# Tuning a nanobody against Armatimonas DinB

The target is the putative damage-inducible protein DinB from Armatimonas, or possibly one domain of it: MNEIQNWLQQLDQTTQEWLSQLDDDATEAELTWQAFPDGHSIGALLVHIAEVEAYWLHHIACGEPYQDLEGEVLHAEIDQFGIKWPTPPPHPLSFYKSLLVTIRERTKTLIGALDNPRHTALRGEREFTLAWLMTHVIVHEAYHGGQAVLLQLQQRNATR

The starting binder is a nanobody of 116 residues: QVQLQESGGGLVQAGGSLRLSCAASGNVSGIVYTGWYRQAPGKEREFVAGITRSIPLYADSVKGRFTISRDNAKNTVYLQMNSLKPEDTAVYYCAASLRGEKYLYWGQGTQVTVSS

Here is the predicted structure of the unmutated complex.
Amino acid sequence: MNEIQNWLQQLDQTTQEWLSQLDDDATEAELTWQAFPDGHSIGALLVHIAEVEAYWLHHIACGEPYQDLEGEVLHAEIDQFGIKWPTPPPHPLSFYKSLLVTIRERTKTLIGALDNPRHTALRGEREFTLAWLMTHVIVHEAYHGGQAVLLQLQQRNATR
Amino acid sequence: QVQLQESGGGLVQAGGSLRLSCAASGNVSGIVYTGWYRQAPGKEREFVAGITRSIPLYADSVKGRFTISRDNAKNTVYLQMNSLKPEDTAVYYCAASLRGEKYLYWGQGTQVTVSS
């Protein structure tokens, strides 16, 4: 397994580790719930995870056109400093899983076609290595995946 | 405010094909997402396929067999269902979301029955 394939495997393993902790019977109400106005919701976190993967790995690393998944699903952008988290319409968990899978399949196609693990990409005038891009997306997903799992646990334990 | 009308359901043998239509009226220019969902008796509603402005989405159970498409001139979204299985038997609902709203608008549903 080459270095690029190892990064793609780690990305998949990261997703499986946190996503398997979400109960499959999550309700649409659980997925849109916010503890306070403009706070995090599980649905918004899943859309944000997909958006950031597509931005850095499809758009920046591989030159694909920018996809505004947050605008299309959340109807507003998430402020990256955590000030405002709009919540999506009440989709079932299977919708968000399908979004994540769709983005990941494109990631594997695009990144898997790179033949140089030292590939670099530009964002404006700043240069980023493939190692940085892959690590950044993995860490970002793990962070937000943990937030999603915690939100479900909080809701389910608050009803006891 | 939109209204959605599904059509194209029916009875088909396993291995067969059906094409569902979801015609939209009202504020159609505001639609940013249209999707298909299904519900079998005694089960939770599940996502089948959807289309945003930029990408189509598919549930794993239908990928490769179902295709979603949009005809903007007719304000209609289609679900082409091929290689149908008895497990696909359900009421199929169309849903849409409008820009700036946190609500899905739903159609009344169309029955799909796949016999073995």

The site on the target spans a helical face bearing F95, S98 and L99, a proline-rich loop from T87 to P92, and a polar patch around E72 and H75. Numbering is sequential along each chain, with no antibody scheme. Every structure and binding effect described here is computed, not measured.

Each trial mutates the incumbent, the best nanobody so far, and its mutations carry forward only if the variant replaces it.

## Trial 1

Binder I55 grazes target Q67, L69 and L99, while binder L98 grazes target H75. What do I55A and L98K do?

Predicted binding is about the same, so the incumbent stays. A55 has no steady contact and K98 still only brushes H75, suggesting that neither original side chain contributes much.

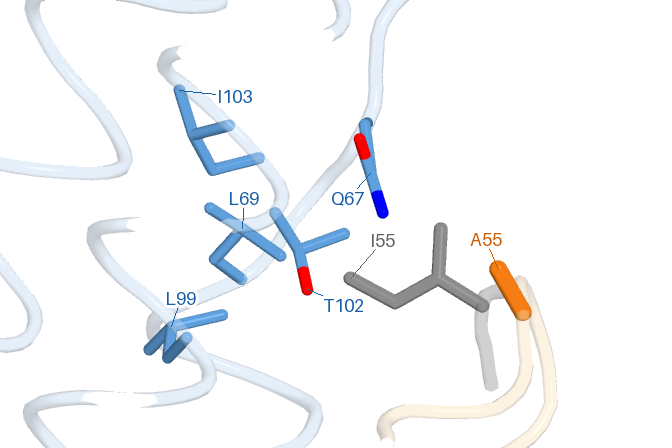
I55A near target Q67, L69 and L99, with the old side chain gray, the new one orange and the target blue. In every panel, a dashed line is a polar contact in that particular model; a bond that most other predictions lack is treated as absent in the text.

## Trial 2

Binder Y33 rests on target H91 and F95, R53 skims target E72, and I55 makes only light contacts. How do Y33S, R53L and I55Y fare?

They are predicted to impair binding severely, and no reliable complex emerges. Losing the ring at 33 is a plausible cause, though it is not tested alone.

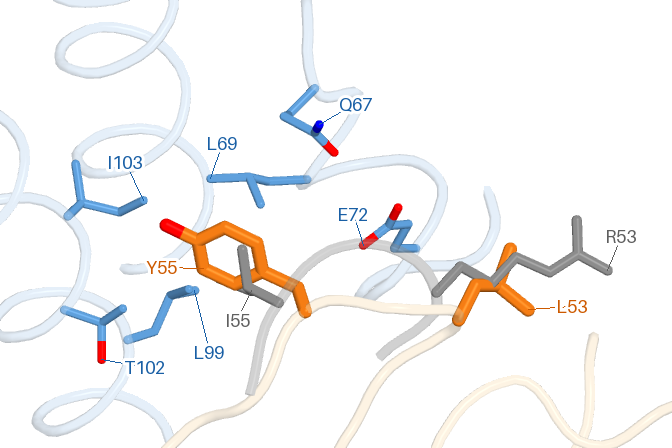
I55Y and R53L near target Q67, L69, E72 and L99.

## Trial 3

Binder L104 lies against target P89, P90 and H91. What if L104T joins Y33L and R53N, at the positions facing target F95 and E72?

The set is predicted to diminish binding. L33 keeps F95 but loses H91, and T104 only grazes P89. Both smaller side chains probably cover the target's rings less well.

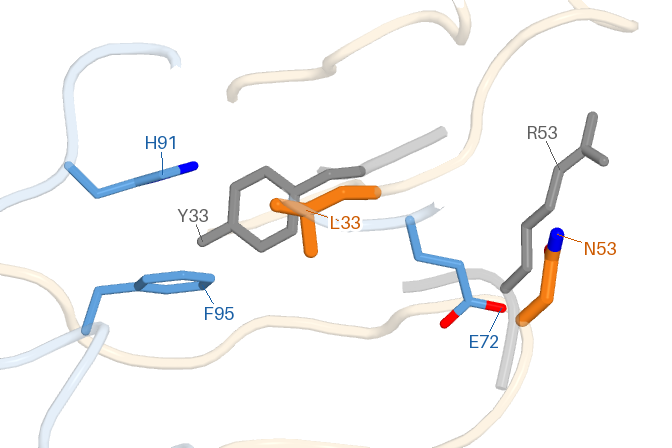
Y33L and R53N beside target E72, H91 and F95.

## Trial 4

With Y33 intact, what comes of L104T at the target's proline loop and R53H beside target E72?

This pair is also predicted to impair binding. T104 merely brushes target P90, and binder F47 loses its backbone hydrogen bond to target S94. Threonine may be too short and polar to replace leucine here.

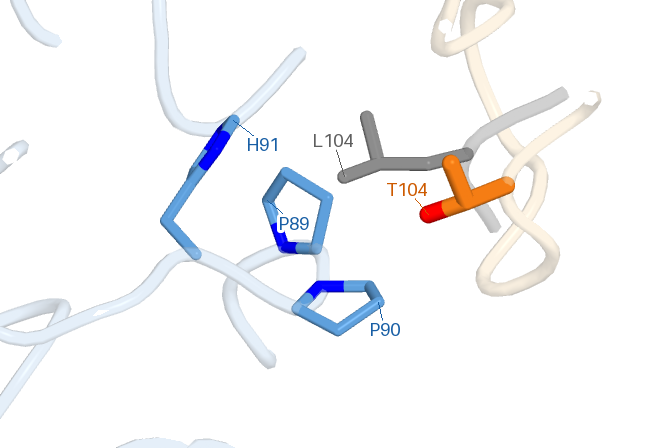
L104T beside target P89, P90 and H91.

## Trial 5

Binder Y33 meets target H91 and F95, while A59 and R99 graze target S98 and H75, respectively. What follows from Y33W, A59S and R99I?

Binding is predicted to diminish sharply, with no dependable placement of the nanobody. Tryptophan may be too bulky at 33, but the other mutations could share the blame.

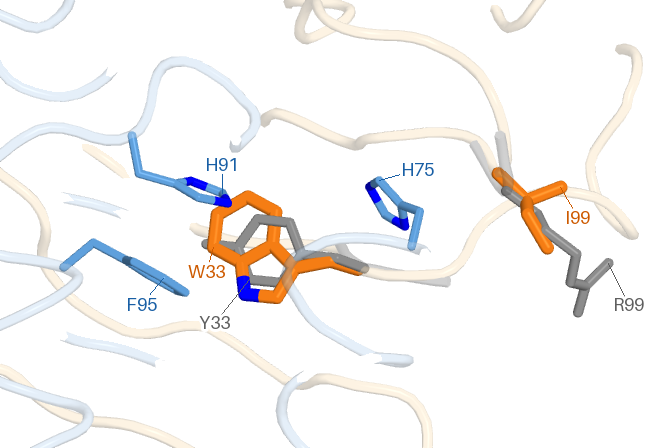
Y33W and R99I near target H75, H91 and F95.

## Trial 6

Binder K102 leans on target T87. What happens when K102S accompanies Y33F, at the H91 and F95 contact, and R53K, near target E72?

The combination is predicted to boost binding and becomes the incumbent. F33 keeps both partners, K53 still skims E72, and S102 meets target H75 as well as T87. Binder V32 also gains contact with E72. A closer fit at the polar patch may help, though no single mutation can take credit.

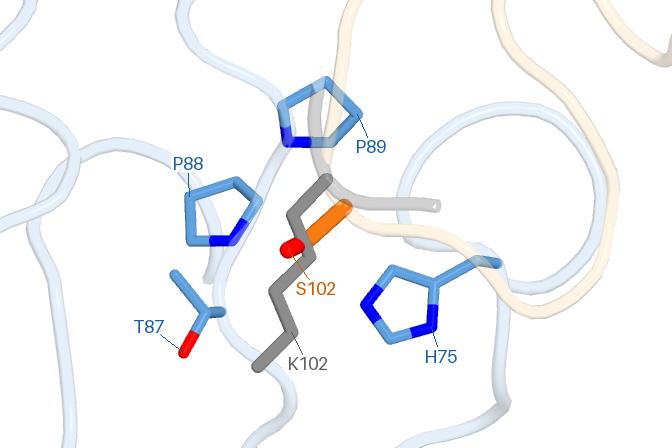
K102S beside target H75, T87, P88 and P89.

## Trial 7

Binder S102 now touches target H75 and T87, K53 skims target E72, and R99 grazes target G71 and H75. What do K53S, R99W and S102G bring?

They are predicted to impair binding greatly, leaving the pose uncertain. A bulky tryptophan and a flexible glycine might together unsettle CDR3, the third binding loop.

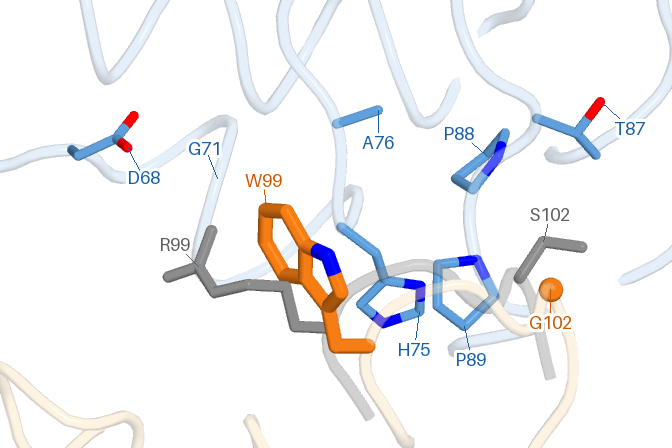
S102G and R99W near target G71, H75 and T87.

## Trial 8

Binder K53 lightly touches target E72, and Y103 has no steady partner. How does the design respond to K53H and Y103P?

Predicted binding diminishes steeply. H53 settles against E72, but binder S102 loses target T87, and binder Y58 loses its backbone hydrogen bond to target S98. Proline restricts the backbone and may distort CDR3.

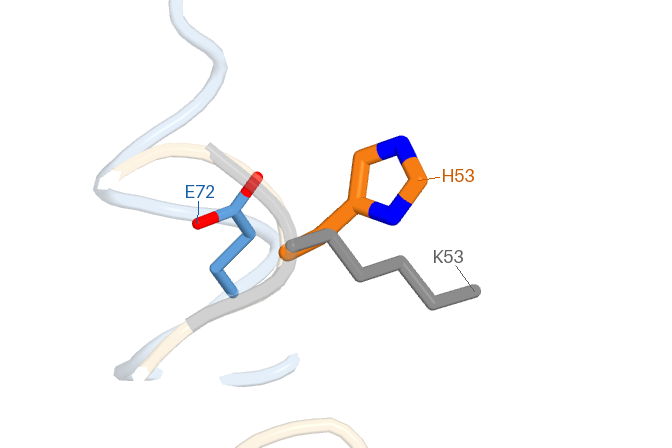
K53H beside target E72.

## Trial 9

Binder T52 and S54 both hydrogen-bond to target E72, while L98 grazes target H75. What is the effect of T52I, S54Y and L98Y?

Together they are predicted to diminish binding. I52 still touches E72, Y54 only brushes target Q67, and Y98 has no steady partner. The lost hydrogen bonds probably outweigh a new salt bridge from binder R99 to E72.

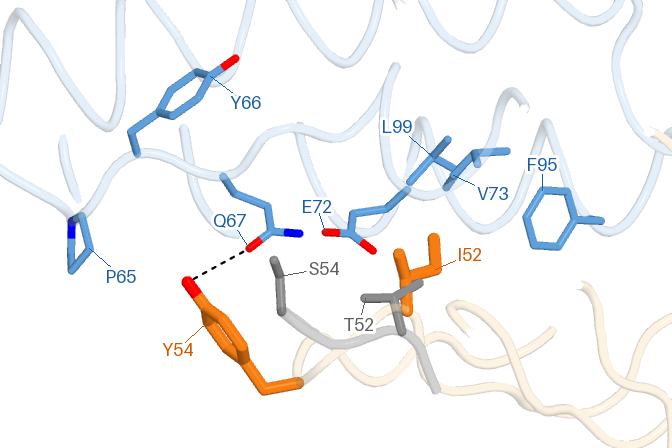
T52I and S54Y near target Q67, E72 and V73.

## Trial 10

Binder P56 skims target T102, G100 skims target H75, and S102 sits against H75 and T87. Where do P56N, G100T and S102Y lead?

These mutations are predicted to impair binding. Y102 keeps T87, but neither it nor T100 holds H75. Binder V32 and S97 pick up H75 instead, so the contacts do not clearly explain the decline.

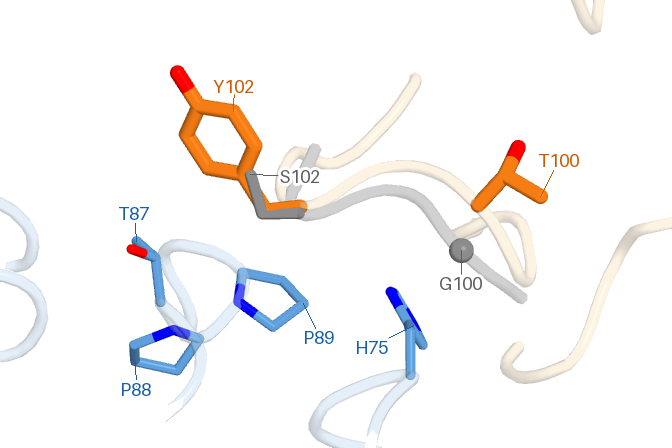
S102Y and G100T near target H75 and T87.

## Trial 11

Binder S54 bonds to target E72, while G100 and S102 border target H75. What happens with S54H, G100L and S102L?

Binding is predicted to be badly impaired, and the model settles on no trustworthy arrangement. Enlarging these small residues may crowd the polar patch and disrupt the bonds to E72.

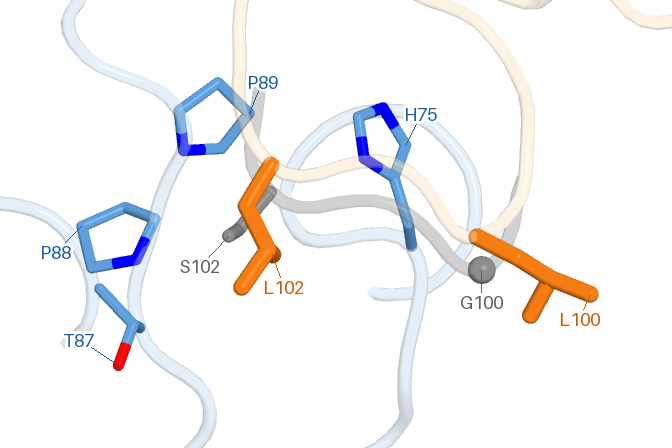
S102L and G100L near target H75 and T87.

## Trial 12

Binder S102 contacts target H75 and T87, and L104 covers target P89 to H91. How do S102N and L104F perform?

The pair is predicted to diminish binding greatly. F104 keeps leucine's partners, but N102 only skims the target loop, and binder F47 loses its hold on target S94. The larger ring may shift the nanobody, although asparagine could also be responsible.

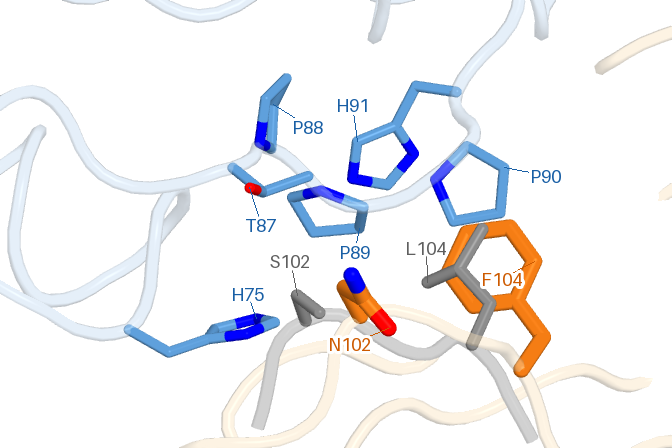
L104F and S102N beside target H75 and the loop from T87 to H91.

## Trial 13

Binder G30 has no steady partner, whereas L57 lies on target F95, L99 and T102. What do G30R and L57I change?

They are predicted to improve binding, and both carry forward. R30 makes no steady contact, while I57 meets target F95, S98 and L99. Binder K53 and I55 settle against target E72 and L69, respectively, though Y58 loses its bond to S98. Isoleucine's branching may reseat the CDR2 loop, but a role for R30 cannot be excluded.

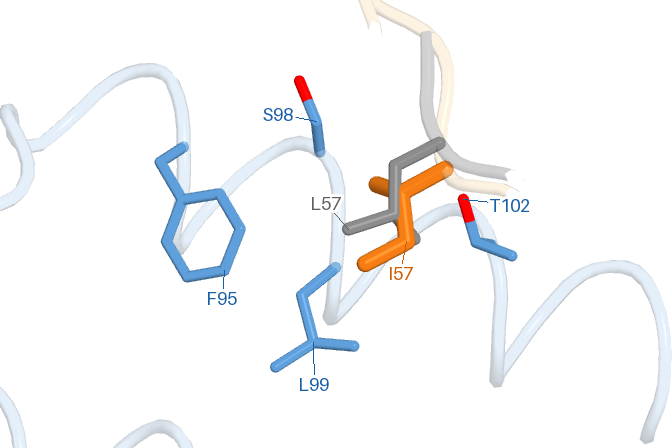
L57I beside target F95, S98, L99 and T102.

## Trial 14

Binder I57 rests on the target helix, S97 grazes target E72 and P89, and S102 meets target H75 and T87. What results from I57R, S97Y and S102N?

The trio is predicted to impair binding severely, with no convincing bound structure. Arginine's charge probably suits target F95 and L99 poorly, though S102N also features in trial 12.

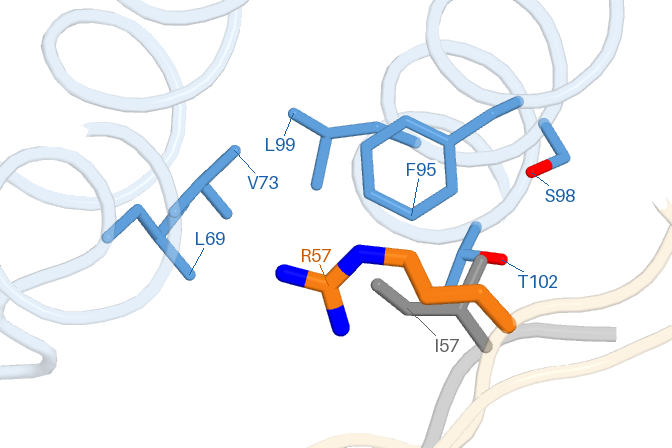
I57R near target F95, S98, L99 and T102.

## Trial 15

Binder R99 and E101 only brush target H75, while I57 covers target F95, S98 and L99. What about I57G, R99Y and E101Y?

Predicted binding again diminishes sharply, and the interface cannot be placed reliably. Glycine would leave the hydrophobic patch uncovered, and the tyrosines may add strain.

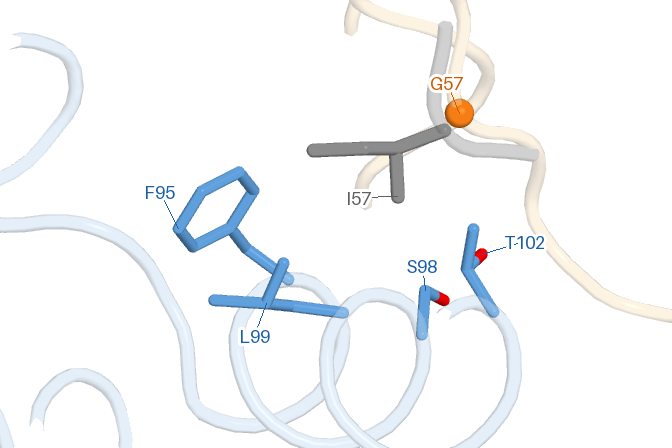
I57G laid onto the incumbent's pose, near target F95, S98 and L99.

## Trial 16

Binder Y103 grazes target P89 and P90. How does Y103I fare alongside I57R, on the target helix, and R99N, near target H75?

The variant is predicted to impair binding heavily and yields no credible pose. Its overlap with trials 14 and 15 suggests that position 57 needs a nonpolar side chain.

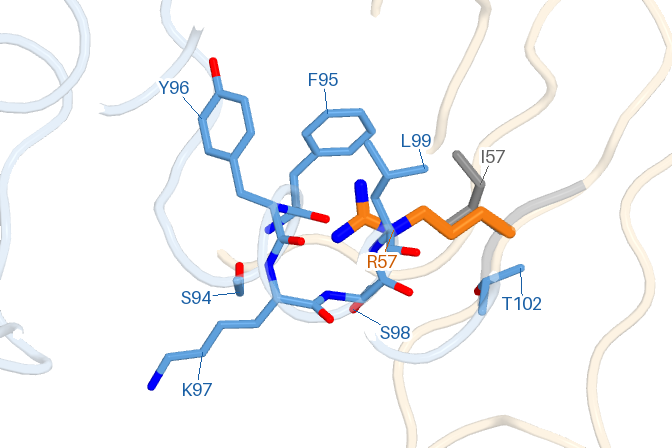
I57R laid onto the incumbent's pose, near target F95, S98 and L99.

## Trial 17

Binder K53 lies against target E72, S54 hydrogen-bonds to it, and R99 skims target H75. What do K53D, S54T and R99Q do?

They are predicted to diminish binding. T54 preserves the hydrogen bonds and Q99 still skims H75. D53 gains a backbone hydrogen bond to E72 but brings a negative charge close to it, so repulsion is a likely cost.

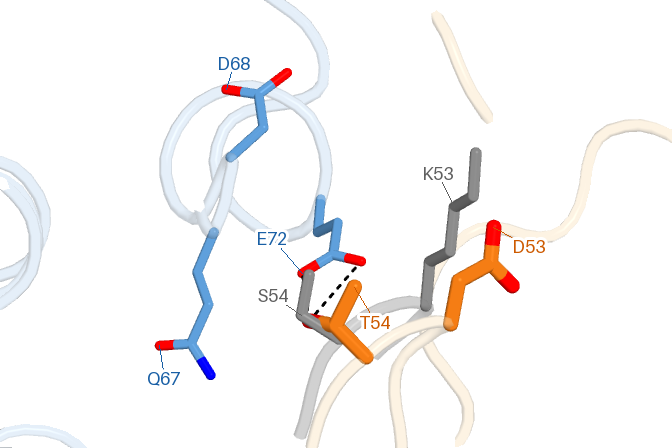
S54T and K53D near target Q67, D68 and E72.

## Trial 18

Binder F33 rests on target H91 and F95, S97 grazes target E72 and P89, and Y103 grazes target P89 and P90. What follows from F33Y, S97G and Y103V?

The set is predicted to boost binding and is kept. Y33 retains both partners, G97 brushes target H75, and V103 skims H75, P89 and P90. Binder V32 gains contact with H75 as S102 loses it. Smaller residues may let CDR3 settle better, but the contacts give no clear explanation.

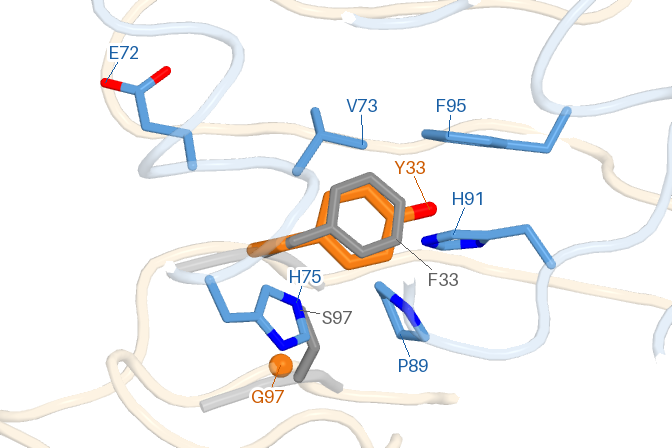
F33Y and S97G near target E72, H75, H91 and F95.

## The resulting design and its interface

The best design comes from trial 18: QVQLQESGGGLVQAGGSLRLSCAASGNVSRIVYTGWYRQAPGKEREFVAGITKSIPIYADSVKGRFTISRDNAKNTVYLQMNSLKPEDTAVYYCAAGLRGESVLYWGQGTQVTVSS

It carries G30R, R53K, L57I, S97G, K102S and Y103V, with position 33 back to tyrosine. Together these are predicted to improve binding greatly over the start, and the interface is modelled with confidence.

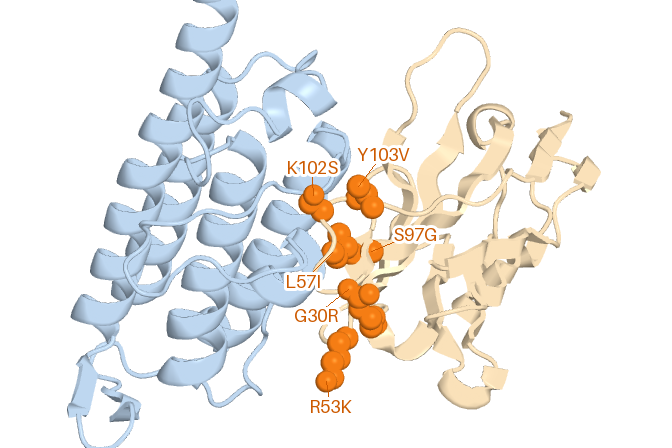
The whole final complex, with the target pale blue, the binder pale orange and side chains that differ from the start as orange spheres.

The predictions favor well-fitted nonpolar side chains on the binder: tyrosine or phenylalanine at 33 against target H91 and F95, isoleucine or leucine at 57 against target F95 and L99, and leucine at 104 on the proline loop. Framework residues Y37 and F47, never mutated, add contacts around target H91 and S94.

At the polar patch, they favor small hydroxyl side chains at binder 52 and 54 to hydrogen-bond with target E72, with lysine at 53 alongside. Glycine at 100 bonds to the backbone of target H75, and serine at 102 meets target T87.

Because mutations always come in groups, the cautions are inferences. The predictions disfavor arginine or glycine at 57, tryptophan or a nonaromatic residue at 33, threonine or phenylalanine at 104, negative charge at 53, bulk at 54 or 100, and proline at 103.